# Mutating a minibinder against the lipoprotein GfcB

The target is the group 4 capsule polysaccharide lipoprotein GfcB (YjbF) from Puniceibacterium, or possibly one domain of it.

Target sequence: MVRNALRGLFSPPPKVNLRQTLTPEVLENFNQPLLLVDLPDRGLQAGALLVQQNGLRQIWQTQDGVTLTLESGILTETRGLGGDLMTTDLGRIGAAIRGEINTSARIHRYLNGEDHLEAKAFVCTYAIRPNVPVSTLAGNFNTLRVTEDCVGPEITFQNRYWLDGRGLMRKTRQWVGPNVGYADTELVKE

Starting design: MSREAREIVEAFRLLFEAAGKLPLEEFEEMYRFLRRRYAGNPEFRRRLPEYEADYRRIVRRYRR

Backbone model:
């Protein structure tokens, strides 16, 4: 029964809001880590299961095979979206999120129309706001919100991360790339 | 040193450290972008000769 309900989570009919189908009862009986992913520019929403973890690196996968790779909650790769973030060099972003430095750099790589990698560099600055309440399907959290403002020659984007008292990212908004736009994530089940 | 001045110093340091991870064209475009972005800042203008020297040294390494 639970497995059949979960199939609907990963390939729902158009316009279904997974937040309405992921009731507390469904989540109580769910026994795996679960990440809710929204792609607002594509009108897509899907649940993703944790399929691999090596230290701080996690790979999350949807039913239709899309993957997101997170390093301590920071998006570094996607696959299956068409216009994927192929690789990322994060520089010292971890230190910036911890408040140790105020500026870091990113390099994002995307395939062009000829299947060659194109590198795009960004300089990012950070602002930290403590005591930001966040309501999620996993509960209510008092978070530290990190805003990451990244600028490059062609593109400016802003990421946000909401960290609980353990430093676990409960919610994020992260730029994927020009084709996909933003990915919104919510950790629904640890 | 002001917050913006610290940001400028860090931005150029980070770009120059990233040089080996970028194609030459992207490195040059990013350098021009940062130079334009901070052109109105007096601390940047005071440091510009230093940045130009570092930039030229790095570009020559790419073209070797």
């Amino acid at each position: 029964m639970v497995r059949n309900a979960l199939r609907g989570l990963f390939s729902p009919p158009p316009k279904v809001n997974l937040r309405q189908t992921l009731t507390p009862e469904v989540l109580e009986n769910f026994n795996q880590p679960l990440l809710l992913v929204d792609l607002p520019d594509r009108g897509l929403q899907a649940g993703a299961l944790l399929v691999q973890q090596n230290g701080l690196r996690q790979i999350w996968q949807t039913q239709d095979g899309v993957t997101l790779t997170l390093e301590s909650g920071i998006l570094t790769e996607t696959r299956g979206l068409g216009g994927d973030l192929m690789t990322t060099d994060l520089g010292r972003i971890g230190a910036a999120i911890r408040g140790e430095i105020n500026t870091s750099a990113r390099i994002h790589r995307y395939l062009n129309g000829e299947d060659h990698l194109e590198a795009k560099a960004f300089v990012c600055t950070y602002a930290i706001r403590p005591n930001v309440p966040v309501s999620t399907l996993a509960g209510n959290f008092n978070t530290l919100r990190v805003t990451e403002d990244c600028v490059g020659p062609e593109i400016t984007f802003q990421n946000r991360y909401w960290l609980d008292g353990r430093g676990l990212m409960r919610k994020t908004r992260q730029w994927v790339g020009p084709n996909v736009g933003y990915a919104d994530t919510e950790l629904v089940k640890e | 040193m002001s917050r913006e001045a610290r940001e400028i110093v860090e931005a150029f340091r980070l770009l120059f450290e990233a040089a080996g991870k970028l194609p030459l064209e992207e490195f040059e475009e990013m350098y021009r972008f940062l130079r334009r972005r901070y052109a109105g800042n007096p601390e940047f203008r005071r440091r510009l000769p230093e940045y130009e020297a570092d930039y030229r040294r790095i570009v020559r390494r790419y073209r070797r």

Every structure and outcome described here is computed, and none has been measured.

The binder has 64 residues and three helices, and lays the first two against the target's strands and an adjoining loop. In helix 1, Leu14 rests on target Thr103, Ser104 and Ala105, while Lys21 forms a salt bridge with target Asp89. Leu22, in the connecting loop, meets target Ile107 and Ala121. From helix 2, Met30 covers target Ala121 to Val123, and Phe33 lies over target Val151 to Pro153. Each step mutates the best design so far.

## Step 1: Methionine in place of Lys21, valine in place of Glu26

This variant is predicted to have much lower affinity, and no reliable pose emerges. Lys21 pairs with target Asp89, leans on Ile107 and makes a backbone hydrogen bond to Arg109; Glu26 touches target Ala119. Uncharged methionine cannot keep the salt bridge, a plausible cost, although either mutation could be responsible.

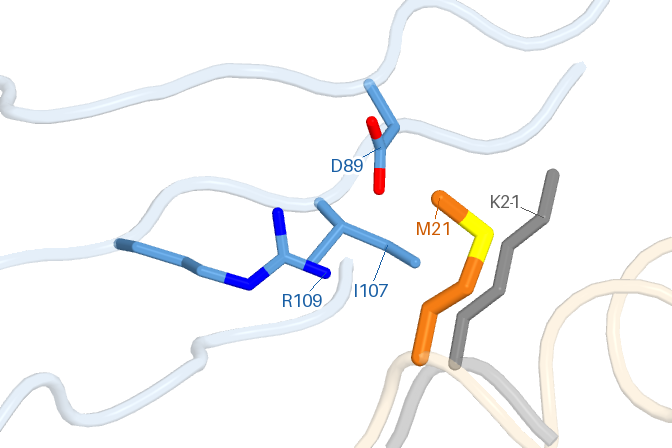
Methionine in place of Lys21 near target Asp89, Ile107 and Arg109, with the old side chain gray, the new one orange and target residues blue. Throughout, dashed lines are the polar contacts of just the one model drawn; the description keeps to bonds found in a majority of the models.

## Step 2: Arginine in place of Glu28

The predicted consequence for complex formation is negligible, and Glu28 stays. Neither side chain at this helix 2 position makes steady contact with the target, which may be why reversing the charge matters so little.

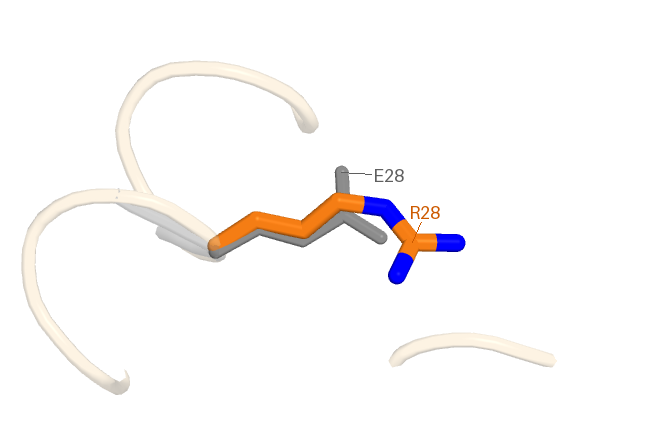
Arginine in place of Glu28, with no target residue close enough to draw.

## Step 3: Aspartate in place of Phe33

By the model's reckoning, this variant is a far weaker binder, with no dependable placement on the target. The phenyl ring covers target Val151, Gly152 and Pro153. Aspartate probably suits this nonpolar patch poorly, and would bring a negative charge near target Glu154.

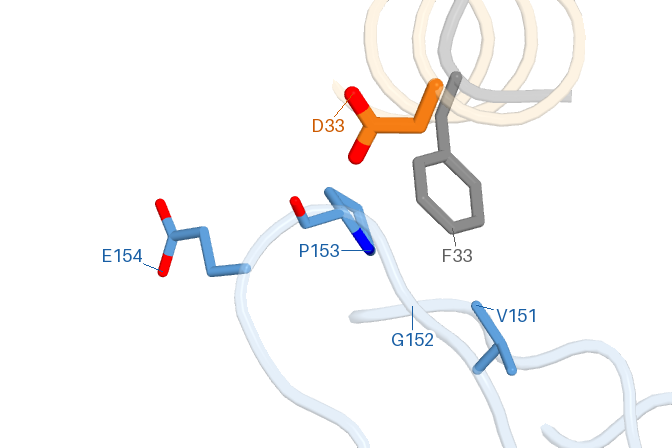
Aspartate in place of Phe33, beside target Val151, Gly152, Pro153 and Glu154.

## Step 4: Valine in place of Tyr38

This mutation greatly loosens the predicted grip and leaves the pose uncertain. Tyr38, in helix 2, has no steady target contact, so the interface does not explain the loss. A small, β-branched valine may support the binder's own fold less well.

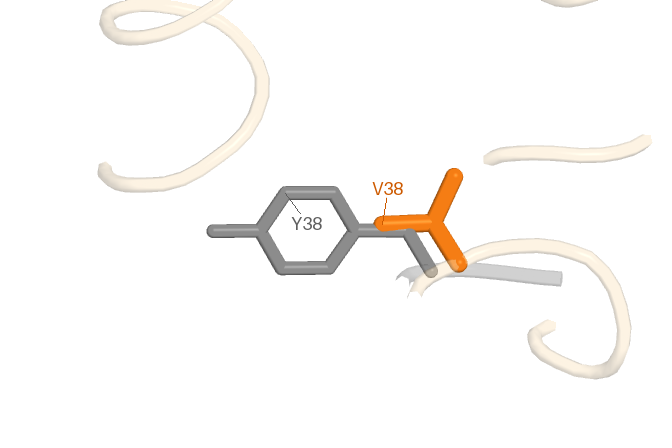
Valine in place of Tyr38, overlaid on the earlier pose, with no target residue in drawing range.

## Step 5: Phenylalanine in place of Tyr51

The variant is predicted to enhance affinity and becomes the best design so far. Position 51, in helix 3, stays clear of the target before and after. Removing the hydroxyl might improve packing within the binder, but the contacts offer no explanation.

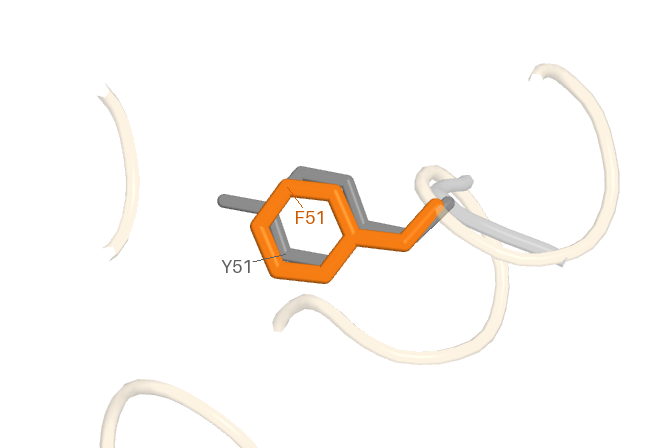
Phenylalanine in place of Tyr51, with no target residue near enough to show.

## Step 6: Asparagine in place of Arg37

The computed result is a large loss in complex formation, with no trustworthy pose. In the best design so far, Arg37 reaches from helix 2 to target Val151. Arginine's long aliphatic stem can cover a nonpolar neighbor, and asparagine is probably too short to do so.

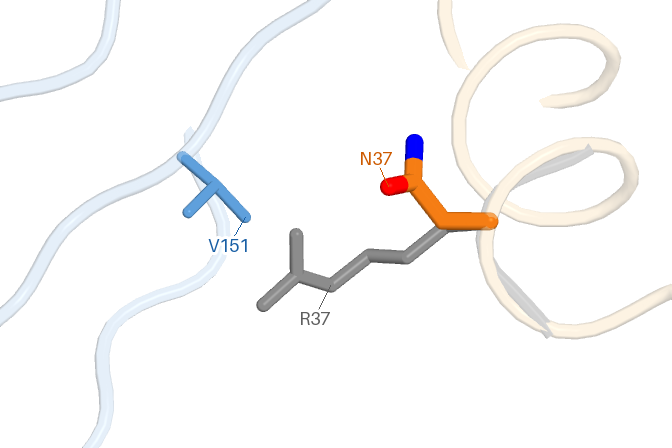
Asparagine in place of Arg37, overlaid on the earlier pose near target Val151.

## Step 7: Glycine in place of Ala18, glutamine in place of Met30

The model rates this pair as binding far more weakly and cannot place it reliably. Ala18, in helix 1, only grazes target Ile107, whereas Met30 spans target Ala121, Phe122, Val123 and Pro153. Glutamine brings a polar amide to that nonpolar surface, and glycine tends to destabilize helices. Either could contribute.

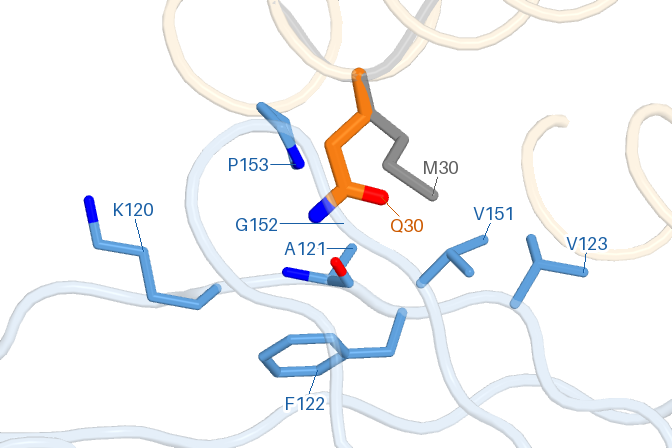
Glutamine in place of Met30, overlaid on the earlier pose near target Ala121, Phe122, Val123 and Pro153.

## Step 8: Tyrosine in place of Leu14, glycine in place of Arg37

Together these mutations sharply weaken the predicted grip, and no clear pose remains. Leu14 sits against target Thr103 and Ser104, where tyrosine may be too bulky. Glycine removes the side chain that meets target Val151. Since shortening Arg37 alone is already costly in step 6, this step says little about tyrosine itself.

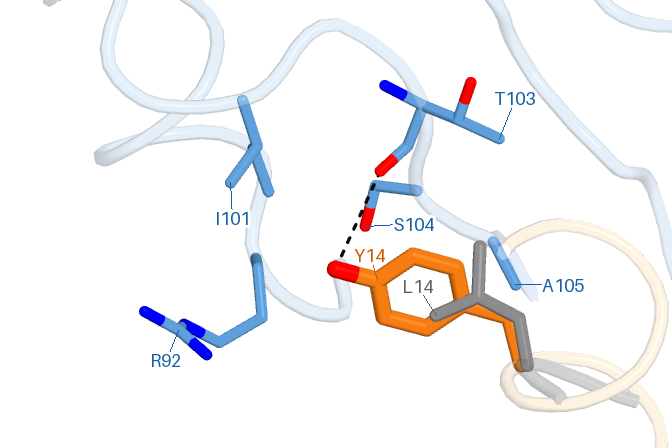
Tyrosine in place of Leu14, near target Thr103, Ser104 and Ala105.

## Step 9: Isoleucine in place of Ala18, glutamate in place of Arg61

This variant has higher predicted affinity, and both mutations are carried forward. Where alanine only brushes target Ile107, isoleucine nestles against both Ala105 and Ile107, plausibly filling a hydrophobic gap. Position 61, in helix 3, has no steady target contact in either form.

Elsewhere, Lys21 recovers the salt bridge with target Asp89 seen in the starting design. Binder Glu10 and Ala11 leave target Thr103 and Val123, and binder Arg13 no longer lies near the like-charged target Arg92. This step alone cannot divide the credit between the mutations.

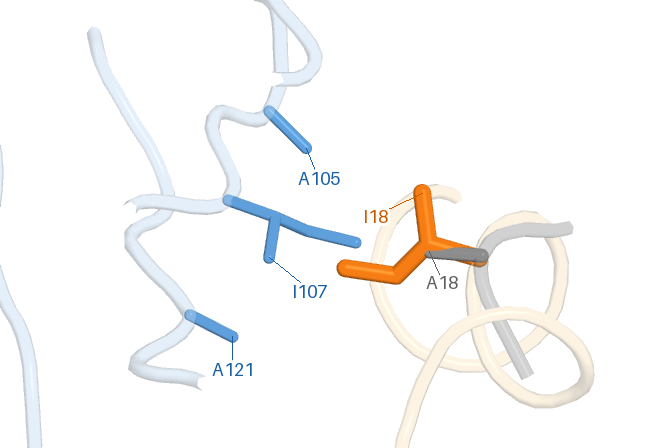
Isoleucine in place of Ala18, beside target Ala105, Ile107 and Ala121.

## Step 10: Isoleucine in place of Phe33

Complex formation suffers a large predicted loss, and the pose becomes unreliable. Isoleucine is hydrophobic, so that property alone is evidently insufficient here. Its branched shape may fit target Val151, Gly152 and Pro153 less well than a flat ring.

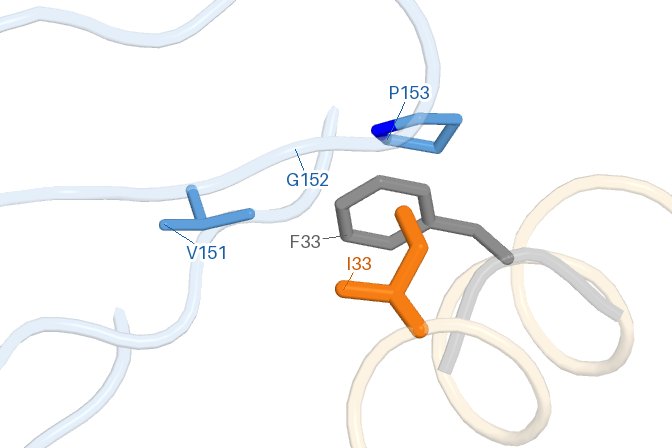
Isoleucine in place of Phe33, facing target Val151, Gly152 and Pro153.

## Step 11: Tryptophan in place of Phe33

The model makes this a weaker binder than the best design so far. Tryptophan keeps the contacts with target Val151, Gly152 and Pro153, but binder Arg37 loses Val151 and binder Arg13 again approaches target Arg92. The larger ring seems to fit at its neighbors' expense.

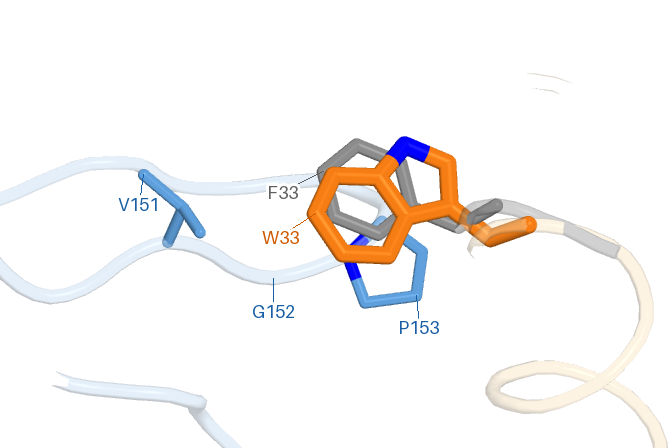
Tryptophan in place of Phe33, against target Val151, Gly152 and Pro153.

## Step 12: Methionine in place of Leu22

Introducing methionine loosens the modelled grip considerably. Both side chains touch target Ile107 and Ala121 from the binder's loop, so the contacts do not account for the difference. Leucine's more compact, less flexible shape may simply fit better.

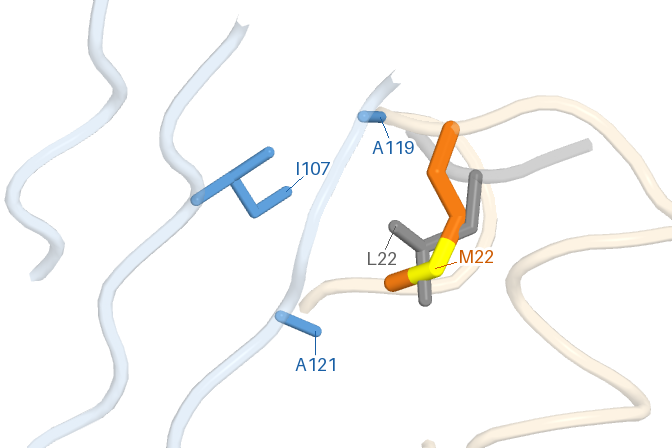
Methionine in place of Leu22, near target Ile107, Ala119 and Ala121.

## Step 13: Alanine in place of Ile18

Predicted affinity falls steeply, and the model finds no convincing pose. This reversal keeps Glu61 while removing the bulk that meets target Ala105 and Ile107. The design therefore depends on Ile18, which supports it as the useful mutation of step 9.

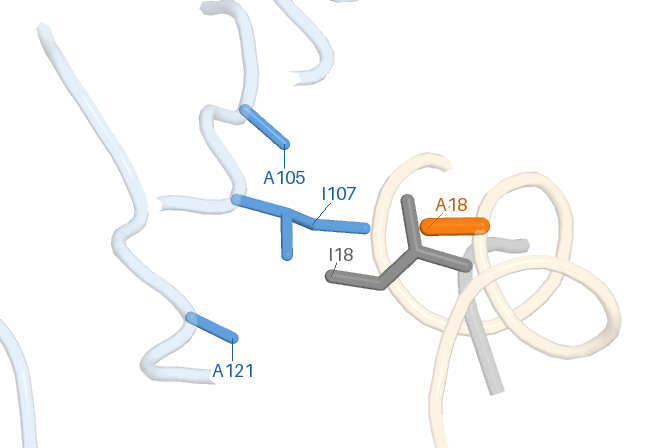
Alanine in place of Ile18, near target Ala105, Ile107 and Ala121.

## Step 14: Arginine in place of Glu29

The prediction is a gain in complex formation, and Arg29 joins the best design so far. Glu29, in helix 2, touches target Pro153 but sits near the like-charged Glu154. Arginine keeps the proline contact and forms a salt bridge with Glu154. Exchanging repulsion for attraction apparently outweighs its new proximity to the positive target Lys120.

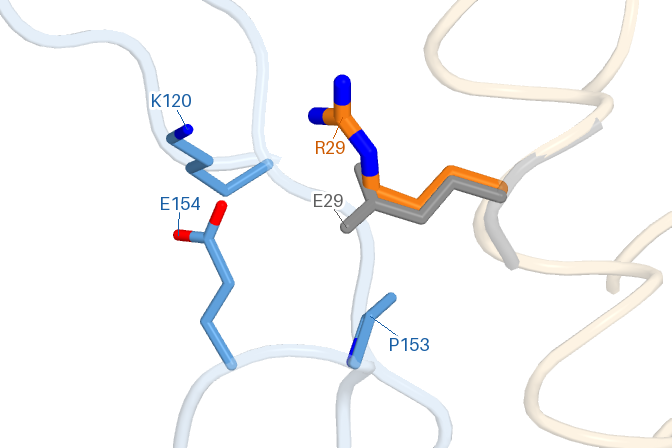
Arginine in place of Glu29, among target Lys120, Pro153 and Glu154.

## Step 15: Serine in place of Phe33

The serine variant is computed to bind more weakly, so Phe33 stays. Serine touches target Pro153 and hydrogen-bonds to the backbone of Gly152, but gives up Val151. That bond may explain why it fares less badly than aspartate or isoleucine, though Arg29, absent from those variants, could also help.

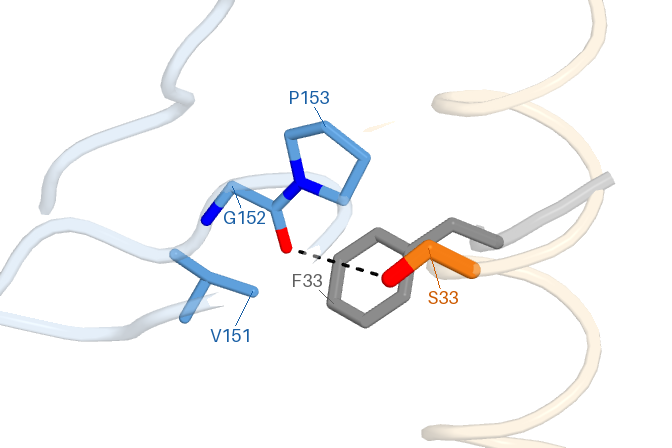
Serine in place of Phe33, beside target Val151, Gly152 and Pro153.

## Step 16: Arginine in place of Glu7

This mutation leaves the predicted grip about the same and is not kept. Glu7, in helix 1, touches target Thr125 in the starting design but by now has no steady contact, and arginine makes none. Binder Glu10 regains target Thr103 while Arg29 loses its salt bridge to target Glu154, a caution against resting too much on that one pairing.

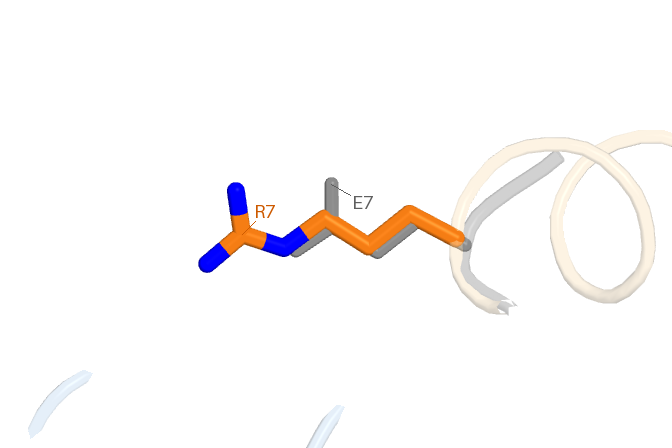
Arginine in place of Glu7, with no target residue within drawing distance.

## Step 17: Glutamate in place of Asn41

The variant is predicted to preserve affinity, and Asn41 stays. Neither residue engages the target from this binder loop, so the added charge presumably has little to act on.

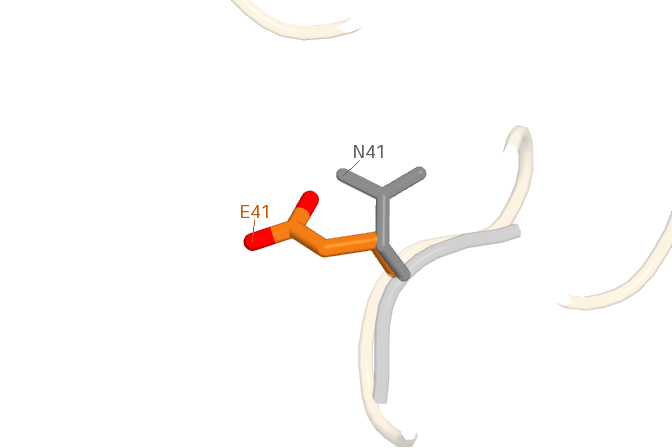
Glutamate in place of Asn41, with no target residue close enough to appear.

## Step 18: Glycine in place of Ala5, valine in place of Ile8

The model finds no real difference in complex formation, and neither mutation is kept. Both positions lie early in helix 1 and lack steady target contacts before and after, consistent with their tolerating smaller side chains.

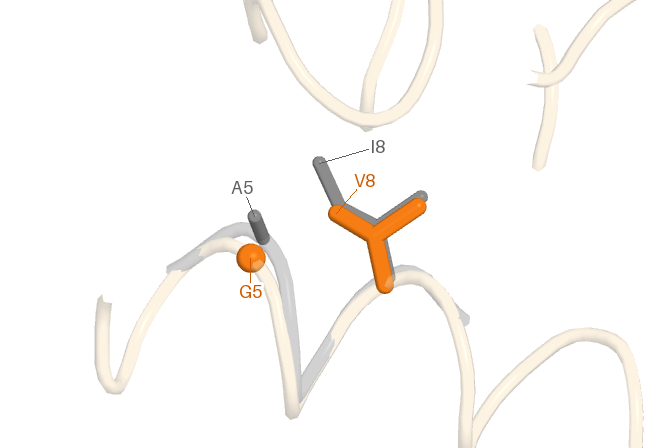
Glycine in place of Ala5 and valine in place of Ile8, with no target residue near enough to draw.

## The resulting design

The best design overall comes from step 14 and differs from the start by Ile18, Arg29, Phe51 and Glu61. It is predicted to bind far better than the starting design, and its interface is modelled with confidence.

Final sequence: MSREAREIVEAFRLLFEIAGKLPLEEFERMYRFLRRRYAGNPEFRRRLPEFEADYRRIVREYRR

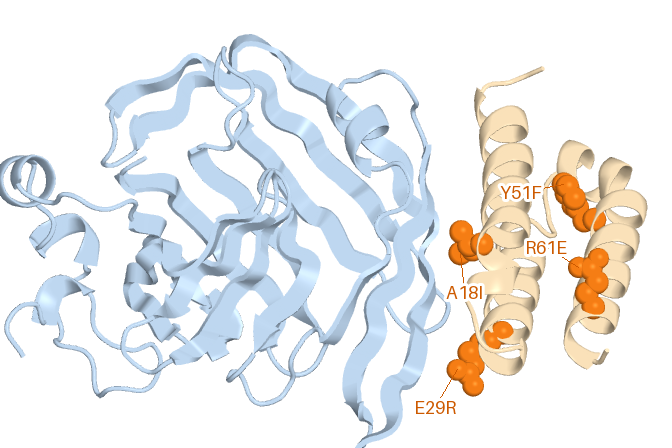
The final complex, with the target pale blue, the binder pale orange and the side chains that differ from the start as orange spheres.

## What this target asks of a binder

The predictions favor closely fitted nonpolar side chains along the target's strands: isoleucine at binder position 18 against Ala105 and Ile107, and leucine at 22 against Ile107 and Ala121. Over target Val151 to Pro153, phenylalanine at 33 outperforms every replacement tried, with the long Arg37 alongside. Leu14, Glu26 and Met30 complete this surface, though each is tested only in a double mutation.

Around it, the predictions favor complementary charges: Arg29 near target Glu154 and, less certainly, Lys21 near target Asp89. They disfavor alanine at 18, methionine at 22, an acid at 29 or 33, and short side chains at 37. Positions away from the target also need care. Mutations at 5, 7, 8, 28 and 41 change little, yet the model prefers phenylalanine at 51 and strongly disfavors valine at 38, perhaps through their effects on the binder's own fold.